# Substitutions in an antibody Fv against a bacterial globin

The binder, an antibody Fv, covers a largely helical surface of a bacterial globin, along with adjoining loops and stretches near both ends of the chain. All structures and outcomes described here are model predictions, and none comes from an experiment.

Target sequence: MQALDPFGSIYAKVGSEKPFFSLVEAFYALVEQDEILRPLYPEDLTPAKEHLALFLIQRSGGRNTYSLERGHPRMRARHMPFKIGQKERDAWVKNMNQAIGETPEFTPHKEVMQDFFSEFATFMINQPH

Starting binder: VH: EVQLQESGAELMKPGASVKISCKATGYVNPSDLTEWIKQRPGHSLEWIGEIQPETGEAYYNEKVKGKVTFTADASSNTAYMQLSSLTSEDSAVYYCARSFFVIAYWGQGTTLTVSS VL: DIELTQSPATLSVTPGDSVSLSCRASQSVFLNLHWYQQKSHESPRLLIKYGSVRESGIPSRFSGSGSGTDFTLSINSVETEDFGVYFCQQRASDPFTFGGGTKLDIK

The predicted pose of the binder on its target:
Amino acid sequence: MQALDPFGSIYAKVGSEKPFFSLVEAFYALVEQDEILRPLYPEDLTPAKEHLALFLIQRSGGRNTYSLERGHPRMRARHMPFKIGQKERDAWVKNMNQAIGETPEFTPHKEVMQDFFSEFATFMINQPH
Amino acid sequence: EVQLQESGAELMKPGASVKISCKATGYVNPSDLTEWIKQRPGHSLEWIGEIQPETGEAYYNEKVKGKVTFTADASSNTAYMQLSSLTSEDSAVYYCARSFFVIAYWGQGTTLTVSS
Amino acid sequence: DIELTQSPATLSVTPGDSVSLSCRASQSVFLNLHWYQQKSHESPRLLIKYGSVRESGIPSRFSGSGSGTDFTLSINSVETEDFGVYFCQQRASDPFTFGGGTKLDIK
Repeated sequence: MQALDPFGSIYAKVGSEKPFFSLVEAFYALVEQDEILRPLYPEDLTPAKEHLALFLIQRSGGRNTYSLERGHPRMRARHMPFKIGQKERDAWVKNMNQAIGETPEFTPHKEVMQDFFSEFATFMINQPH
Repeated sequence: EVQLQESGAELMKPGASVKISCKATGYVNPSDLTEWIKQRPGHSLEWIGEIQPETGEAYYNEKVKGKVTFTADASSNTAYMQLSSLTSEDSAVYYCARSFFVIAYWGQGTTLTVSS
Repeated sequence: DIELTQSPATLSVTPGDSVSLSCRASQSVFLNLHWYQQKSHESPRLLIKYGSVRESGIPSRFSGSGSGTDFTLSINSVETEDFGVYFCQQRASDPFTFGGGTKLDIK
């Protein structure tokens, strides 16, 4: 694994998929109560949880289930029906940072995780038609 | 760690078609996109579009409608761009690039010259 | 399409001078603005991402600032290897457009 992709080596360091599902559960529990983020998601959060967990597993060096089923997030984002601006980006990062703090397996990797999610959230800022 | 090697320079006649390749070596994340950028002499960089090599899904700048086709062979880490119905306006350097969020790696460029 | 206007078009300086290069977007791109350096006969190289985050291996004399529509690339004490063309690119909206470039020339 190349040193130039720190998040890409996290799966090997954690050793299993379970912490990624725990992280995503903690994150969406926070989203459920967030007035800014909750309206962006459908009533049933189960698909969102699965998709995010599988994405993170693949991007961190785990199995390729996400790409085989979903494709790159940029290709998906081109069809998003809602606008993600600075306010939504900041709320997303705040909740994700808290979820990282609630997932002990990621404590040794906190900085790498926070940097990746900060970049991901900024990347998702869009200007829909 | 990632290196992008493009195919060599091309000299073509108007009306022909050409296919430029871009091979990725070293660390290759299968979820990354291959992007294509055009640079004509005296002009800025122009984004042509992108392809996800693993799925074949592509997105094109509207301005290249009907001119450009992207393909990829994920097993060889190679992406391709085909340009059709060449004119002198297609003479340029064509770069491939790799990105997940932003372009971090560029190929060396392929010079295409279209002359009568 | 989002238009990026870079100014000045050409900037002639002596090594050791400090300079600032401007990129202005026709509408907000938030933080999705990135800077590239292209030296003569080379492919572009990423310098600054997201307006202000220096890419690994880029000298600390390069810095970026701004958000929304107005962005600045600063080079503190220009060195001879810095001469070339600097492009900004937005990635907030398709198509991902580039500015026209600023050529940094030796005086």

The prefixes H: and L: mark the binder's heavy and light chains, and target residues have no prefix. Numbering is sequential along each chain and follows no antibody scheme. Each variant is made from, and compared with, the current lead, which at first is the starting binder.

## H:F100H and L:F30K

The variant with H:F100H and L:F30K is predicted to bind far less tightly than the starting binder. H:F100, in CDR-H3, packs against F55, R59, H72 and P73, while L:F30, in CDR-L1, rests on I125. No reliable pose emerges for the variant, so its contacts are unknown. Replacing both phenyl rings with polar groups plausibly costs hydrophobic packing, although the effects cannot be separated. Neither substitution is kept.

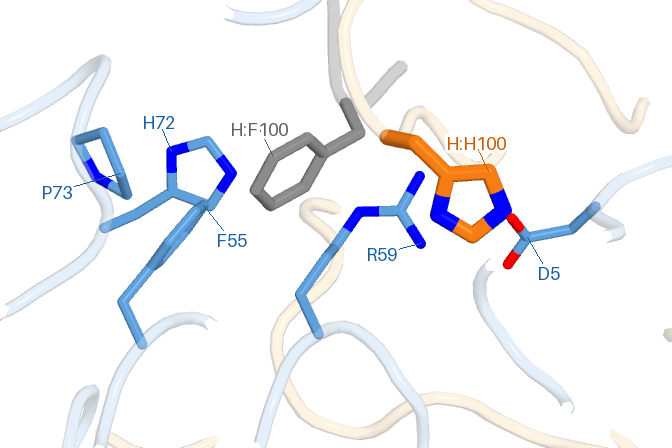
H:F100H is shown with D5, F55, R59, H72 and P73, with the old side chain gray, the new one orange and target residues blue. Only one of the repeated predictions is pictured each time, with dashes for its possible hydrogen bonds; only those that persist from model to model count as bonds in the text.

## H:S31H and L:N32H

For H:S31H with L:N32H, the takeaway is that predicted binding improves. In CDR-H1, the short serine only grazes the target, whereas histidine packs on Q58 and hydrogen-bonds to Q58 and N64. In CDR-L1, L:N32 hydrogen-bonds to the T122 backbone; histidine bonds to the I125 backbone instead and packs on F123. New contacts elsewhere include a hydrogen bond from H:Y59 to H79. Histidine's combination of a flat ring and polar nitrogens may suit both sites, and the pair becomes the current lead.

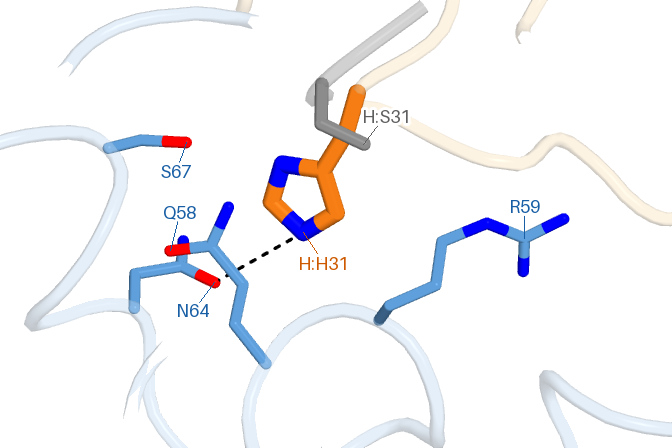
H:S31H is shown with Q58, R59, N64 and S67.

## H:S99R and H:F101E

Following H:S99R and H:F101E, the binder is expected to bind much more weakly. In the lead's CDR-H3, H:S99 hydrogen-bonds to R74, and H:F101 packs among F116, E119, F120 and F123. The variant cannot be placed with confidence. Arginine would bring bulk and positive charge next to R74, and glutamate would put an acid in an aromatic patch beside E119. Either could explain the loss, and both are discarded.

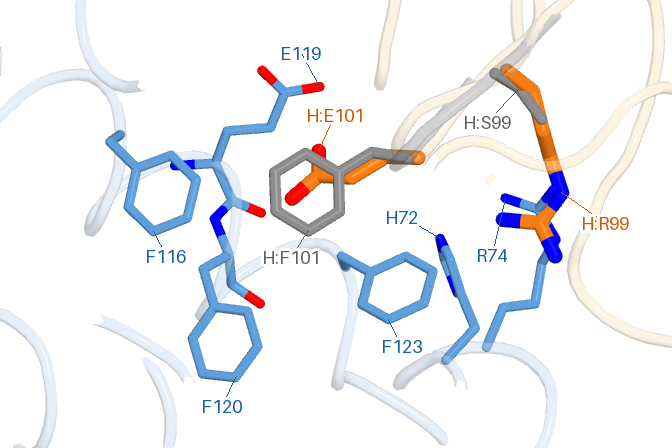
H:F101E and H:S99R are laid onto the earlier design's pose, with H72, R74, F116, E119, F120 and F123.

## H:F101Y and L:R91Q

Together, H:F101Y and L:R91Q likely disfavor complex formation, by a large predicted margin. Again the model finds no dependable pose. Tyrosine preserves the ring at H:101, but its hydroxyl may fit poorly among the target's phenylalanines. Glutamine removes a CDR-L3 positive charge close to R74, which ought to ease repulsion, although L:R91 could also support the binder's loops. The cause remains open, and the lead is unchanged.

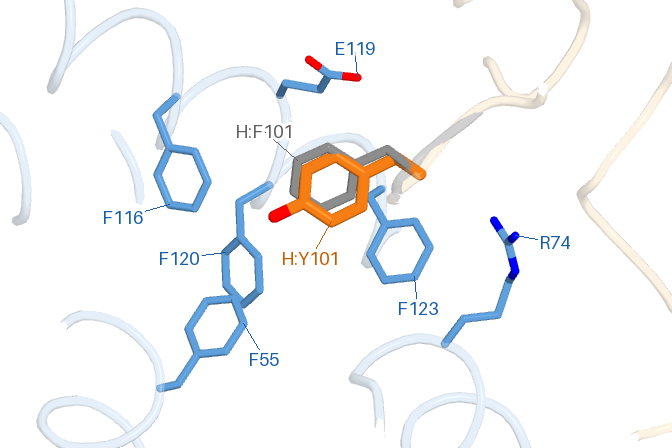
H:F101Y is shown with F55, R74, F116, E119, F120 and F123.

## H:Y27H and L:E55L

The binder next receives H:Y27H and L:E55L, and the predicted outcome is an improvement in binding. H:Y27, in CDR-H1, packs on D5, but histidine has no lasting target contact. Neither residue at L:55, in CDR-L2, has one either. Elsewhere, H:D32 gains a salt bridge with R59, and H:F101 loses its backbone hydrogen bond to R74. Direct contacts do not explain the gain, which may come from a subtle adjustment of the loops. Both substitutions enter the current lead.

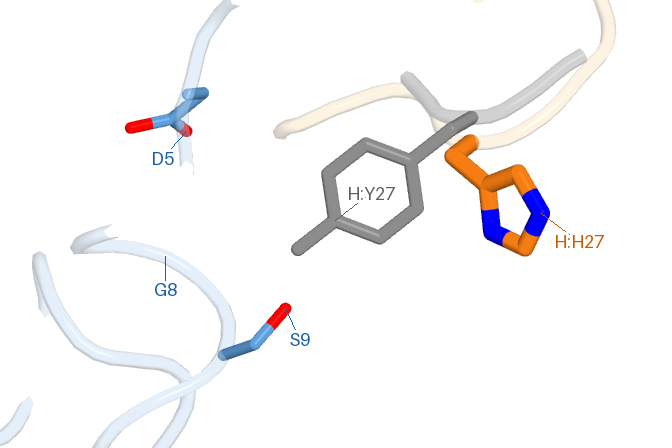
H:Y27H is shown with D5, G8 and S9.

## H:Q52M and L:S56T

The variant with H:Q52M and L:S56T is predicted to bind about as tightly as the current lead. In CDR-H2, methionine retains glutamine's packing on H72 but loses the hydrogen bond to its backbone, and H:L33 no longer packs on M75. Serine and threonine at L:56, in CDR-L2, both merely brush Q2. The lost hydrogen bond appears dispensable, but neither substitution is adopted.

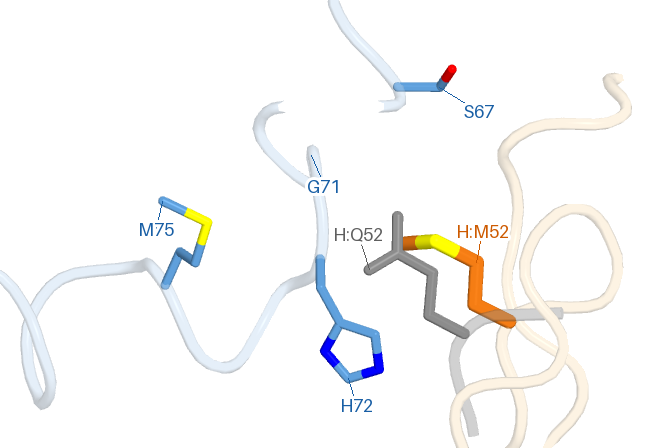
H:Q52M is shown with S67, G71, H72 and M75.

## H:N29D and H:E57S

With H:N29D and H:E57S, the takeaway is that computed binding deteriorates. H:N29, in CDR-H1, hydrogen-bonds to D5. Aspartate instead sets a like charge beside D5 and forms a salt bridge with R59, while H:D32 loses its own. In CDR-H2, serine gives up the packing of H:E57 on M75. The H:L33 contact with M75 and the H:E35 salt bridge with R74 also disappear. The new bridge thus seems to be only an exchange, accompanied by repulsion and poorer packing. The lead stands.

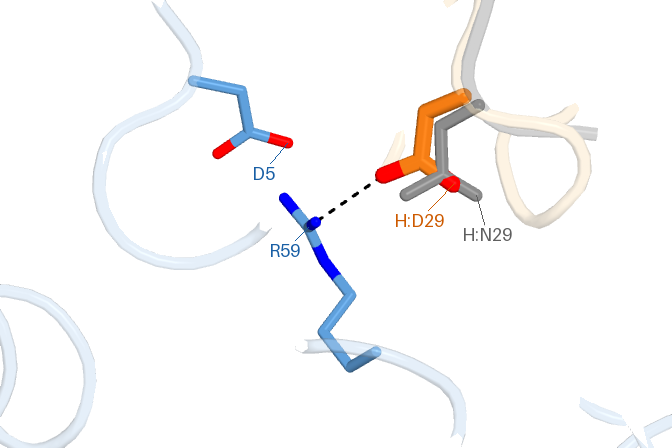
H:N29D is shown with D5 and R59.

## H:Q52K and L:F30I

After H:Q52K and L:F30I, the binder is expected to bind about as strongly as before. Lysine trades the H72 contacts for a hydrogen bond to the backbone of target residue L68. Isoleucine keeps the packing on N126, Q127 and P128 but loses I125. The pose shifts: H:Y59 gains R74 and L:H32 gains R76, while M75 packing thins, H:E35 loses its salt bridge and H:D32 approaches the like-charged D5. Gains and losses may cancel, and the variant is set aside.

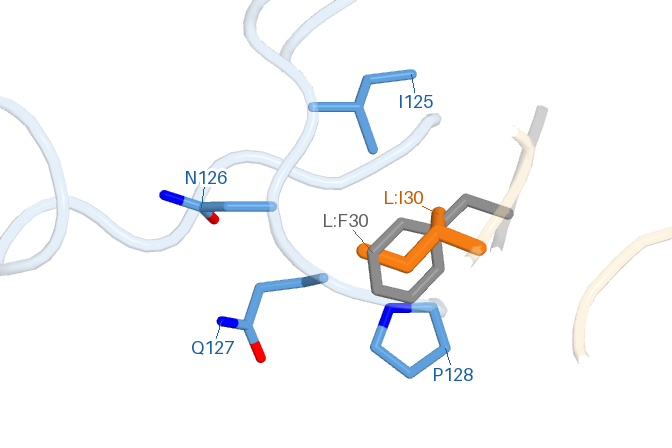
L:F30I is shown with I125, N126, Q127 and P128.

## H:E57D and L:Y50I

The combination of H:E57D and L:Y50I likely disfavors complex formation, and the predicted loss is large. L:Y50, in CDR-L2, hydrogen-bonds to E119 and packs on E119 and T122. Isoleucine, with no hydroxyl or ring, retains only T122. Aspartate at H:57 loses M75 as serine does, suggesting that this contact needs a longer side chain. H:H31 gains a backbone hydrogen bond to H72, but H:D32 loses R59 and H:F101 loses F116. Both substitutions are dropped.

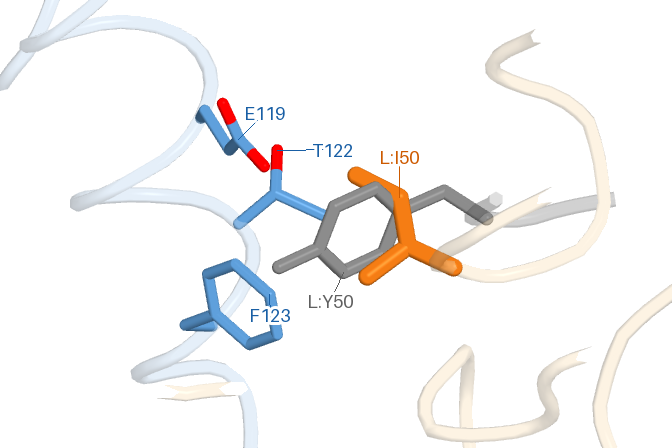
L:Y50I is shown with E119, T122 and F123.

## H:E50Q and L:Y50I

H:E50Q is now paired with L:Y50I, and the outcome is a steep decline in predicted binding. H:E50, in CDR-H2, forms salt bridges with R74 and R78. Neutral glutamine still packs on M75 but offers the arginines only a hydrogen bond to R78, and the H:E35 bridge to R74 is also lost. Isoleucine at L:50 hardly reaches E119. Both variants containing L:Y50I fare much worse, which implicates it without isolating it, and lost charge pairing probably contributes here. The lead is retained.

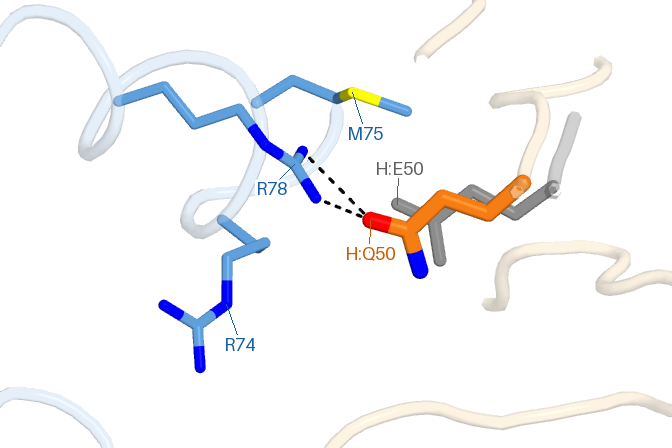
H:E50Q is shown with R74, M75 and R78.

## H:E50D and L:F96S

The variant with H:E50D and L:F96S is predicted to bind less tightly than the current lead. Aspartate preserves the salt bridges with R74 and R78 but no longer packs on M75. In CDR-L3, serine gives up nearly all the packing of L:F96 on R74. L:D94 gains a salt bridge with R74, so the decline suggests that charge pairing alone cannot replace close packing. Neither substitution is carried forward.

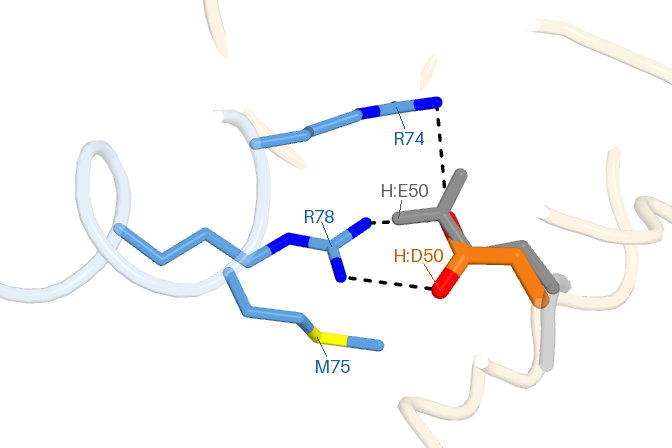
H:E50D is shown with R74, M75 and R78.

## L:L31P

For L:L31P, the takeaway is that modelled binding improves. Leucine at this CDR-L1 position packs on T122, and proline packs on both T122 and I125. L:F30 releases I125, N126 and Q127, but its backbone and that of framework residue L:G68 now hydrogen-bond to the H129 backbone. L:S28 also packs on H129. Proline restricts backbone rotation and may hold the loop in a shape that suits the target's C-terminal tail. This lone substitution accounts for the gain and joins the current lead.

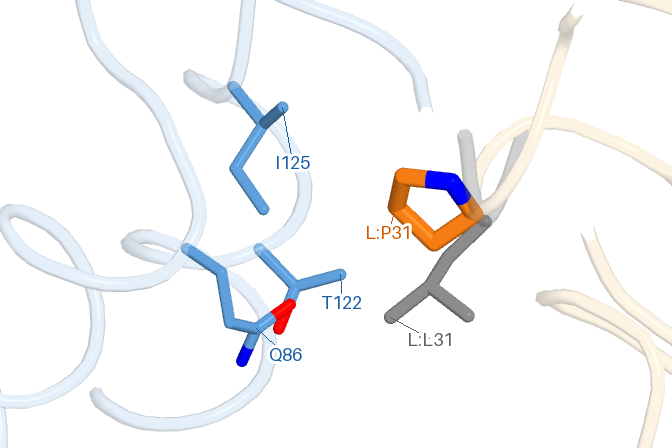
L:L31P is shown with Q86, T122 and I125.

## H:P30K and H:A58T

Following H:P30K and H:A58T, predicted binding is about as strong as before. These positions, in CDR-H1 and CDR-H2, make no persistent target contact with either the old or the new side chains, which is consistent with the neutral result. The lead stays the same.

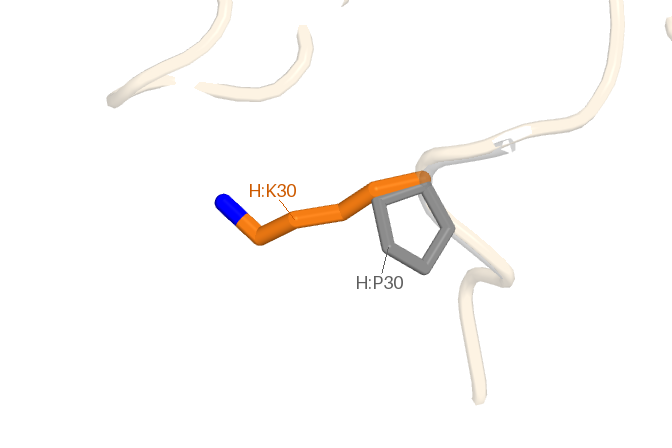
H:P30K is shown, with no target residue close enough to be drawn.

## H:Y105N and L:H32R

Together, H:Y105N and L:H32R likely disfavor complex formation, with a large drop in computed binding. H:Y105, in CDR-H3, packs on target residue L4, a contact that asparagine loses. Arginine at L:32 hydrogen-bonds to the F123 and I125 backbones and packs on I125, but gives up histidine's packing on F123. H:F100 gains a backbone hydrogen bond to R74, and H:N29 loses its bond to D5. The added hydrogen bonds apparently do not offset the lost ring contacts, and both substitutions are rejected.

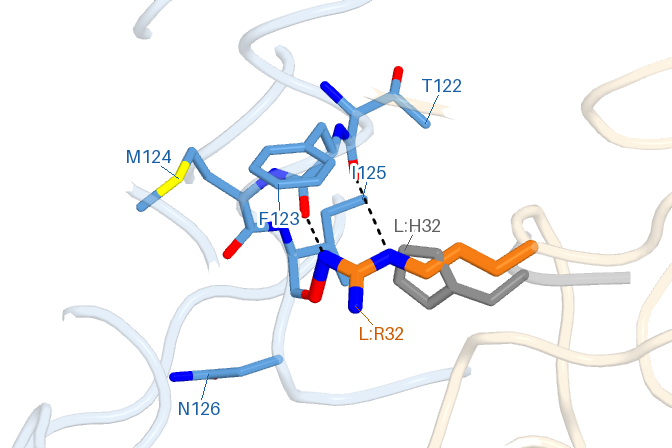
L:H32R is shown with T122, F123, M124, I125 and N126.

## The final design

The best design overall carries H:Y27H, H:S31H, L:L31P, L:N32H and L:E55L. It is predicted to bind far better than the starting binder, with a confidently modelled interface.

Final binder: VH: EVQLQESGAELMKPGASVKISCKATGHVNPHDLTEWIKQRPGHSLEWIGEIQPETGEAYYNEKVKGKVTFTADASSNTAYMQLSSLTSEDSAVYYCARSFFVIAYWGQGTTLTVSS VL: DIELTQSPATLSVTPGDSVSLSCRASQSVFPHLHWYQQKSHESPRLLIKYGSVRLSGIPSRFSGSGSGTDFTLSINSVETEDFGVYFCQQRASDPFTFGGGTKLDIK

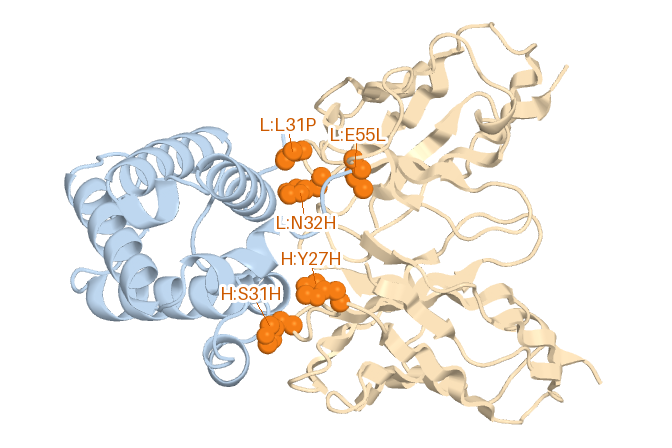
The whole final complex is shown with the target pale blue, the binder pale orange and the side chains that differ from the start as orange spheres.

## What this target wants from a binder

Most substitutions come in pairs, so individual preferences are largely inferred. The predictions favor phenylalanine at H:100, against F55, R59, H72 and P73, and at H:101, against F116, F120 and F123. Around R74, M75 and R78, they favor charge combined with packing: glutamates at H:50 and H:57 and an aromatic ring at L:96. E119 appears best served by tyrosine at L:50.

Toward the edges, the predictions favor histidine at H:31 for Q58, neutral asparagine at H:29 beside D5, and tyrosine at H:105 for the target's L4. Near the C-terminal tail they favor histidine at L:32 and proline at L:31, the only substitution whose benefit is isolated. H:52, H:30, H:58 and L:56 appear tolerant of the residues tried.

The changes to avoid, according to the predictions, are polar or charged replacements for the CDR-H3 phenylalanines, an acid beside D5, neutralizing H:E50, and giving up packing on M75, R74 or F123 in exchange for extra polar contacts.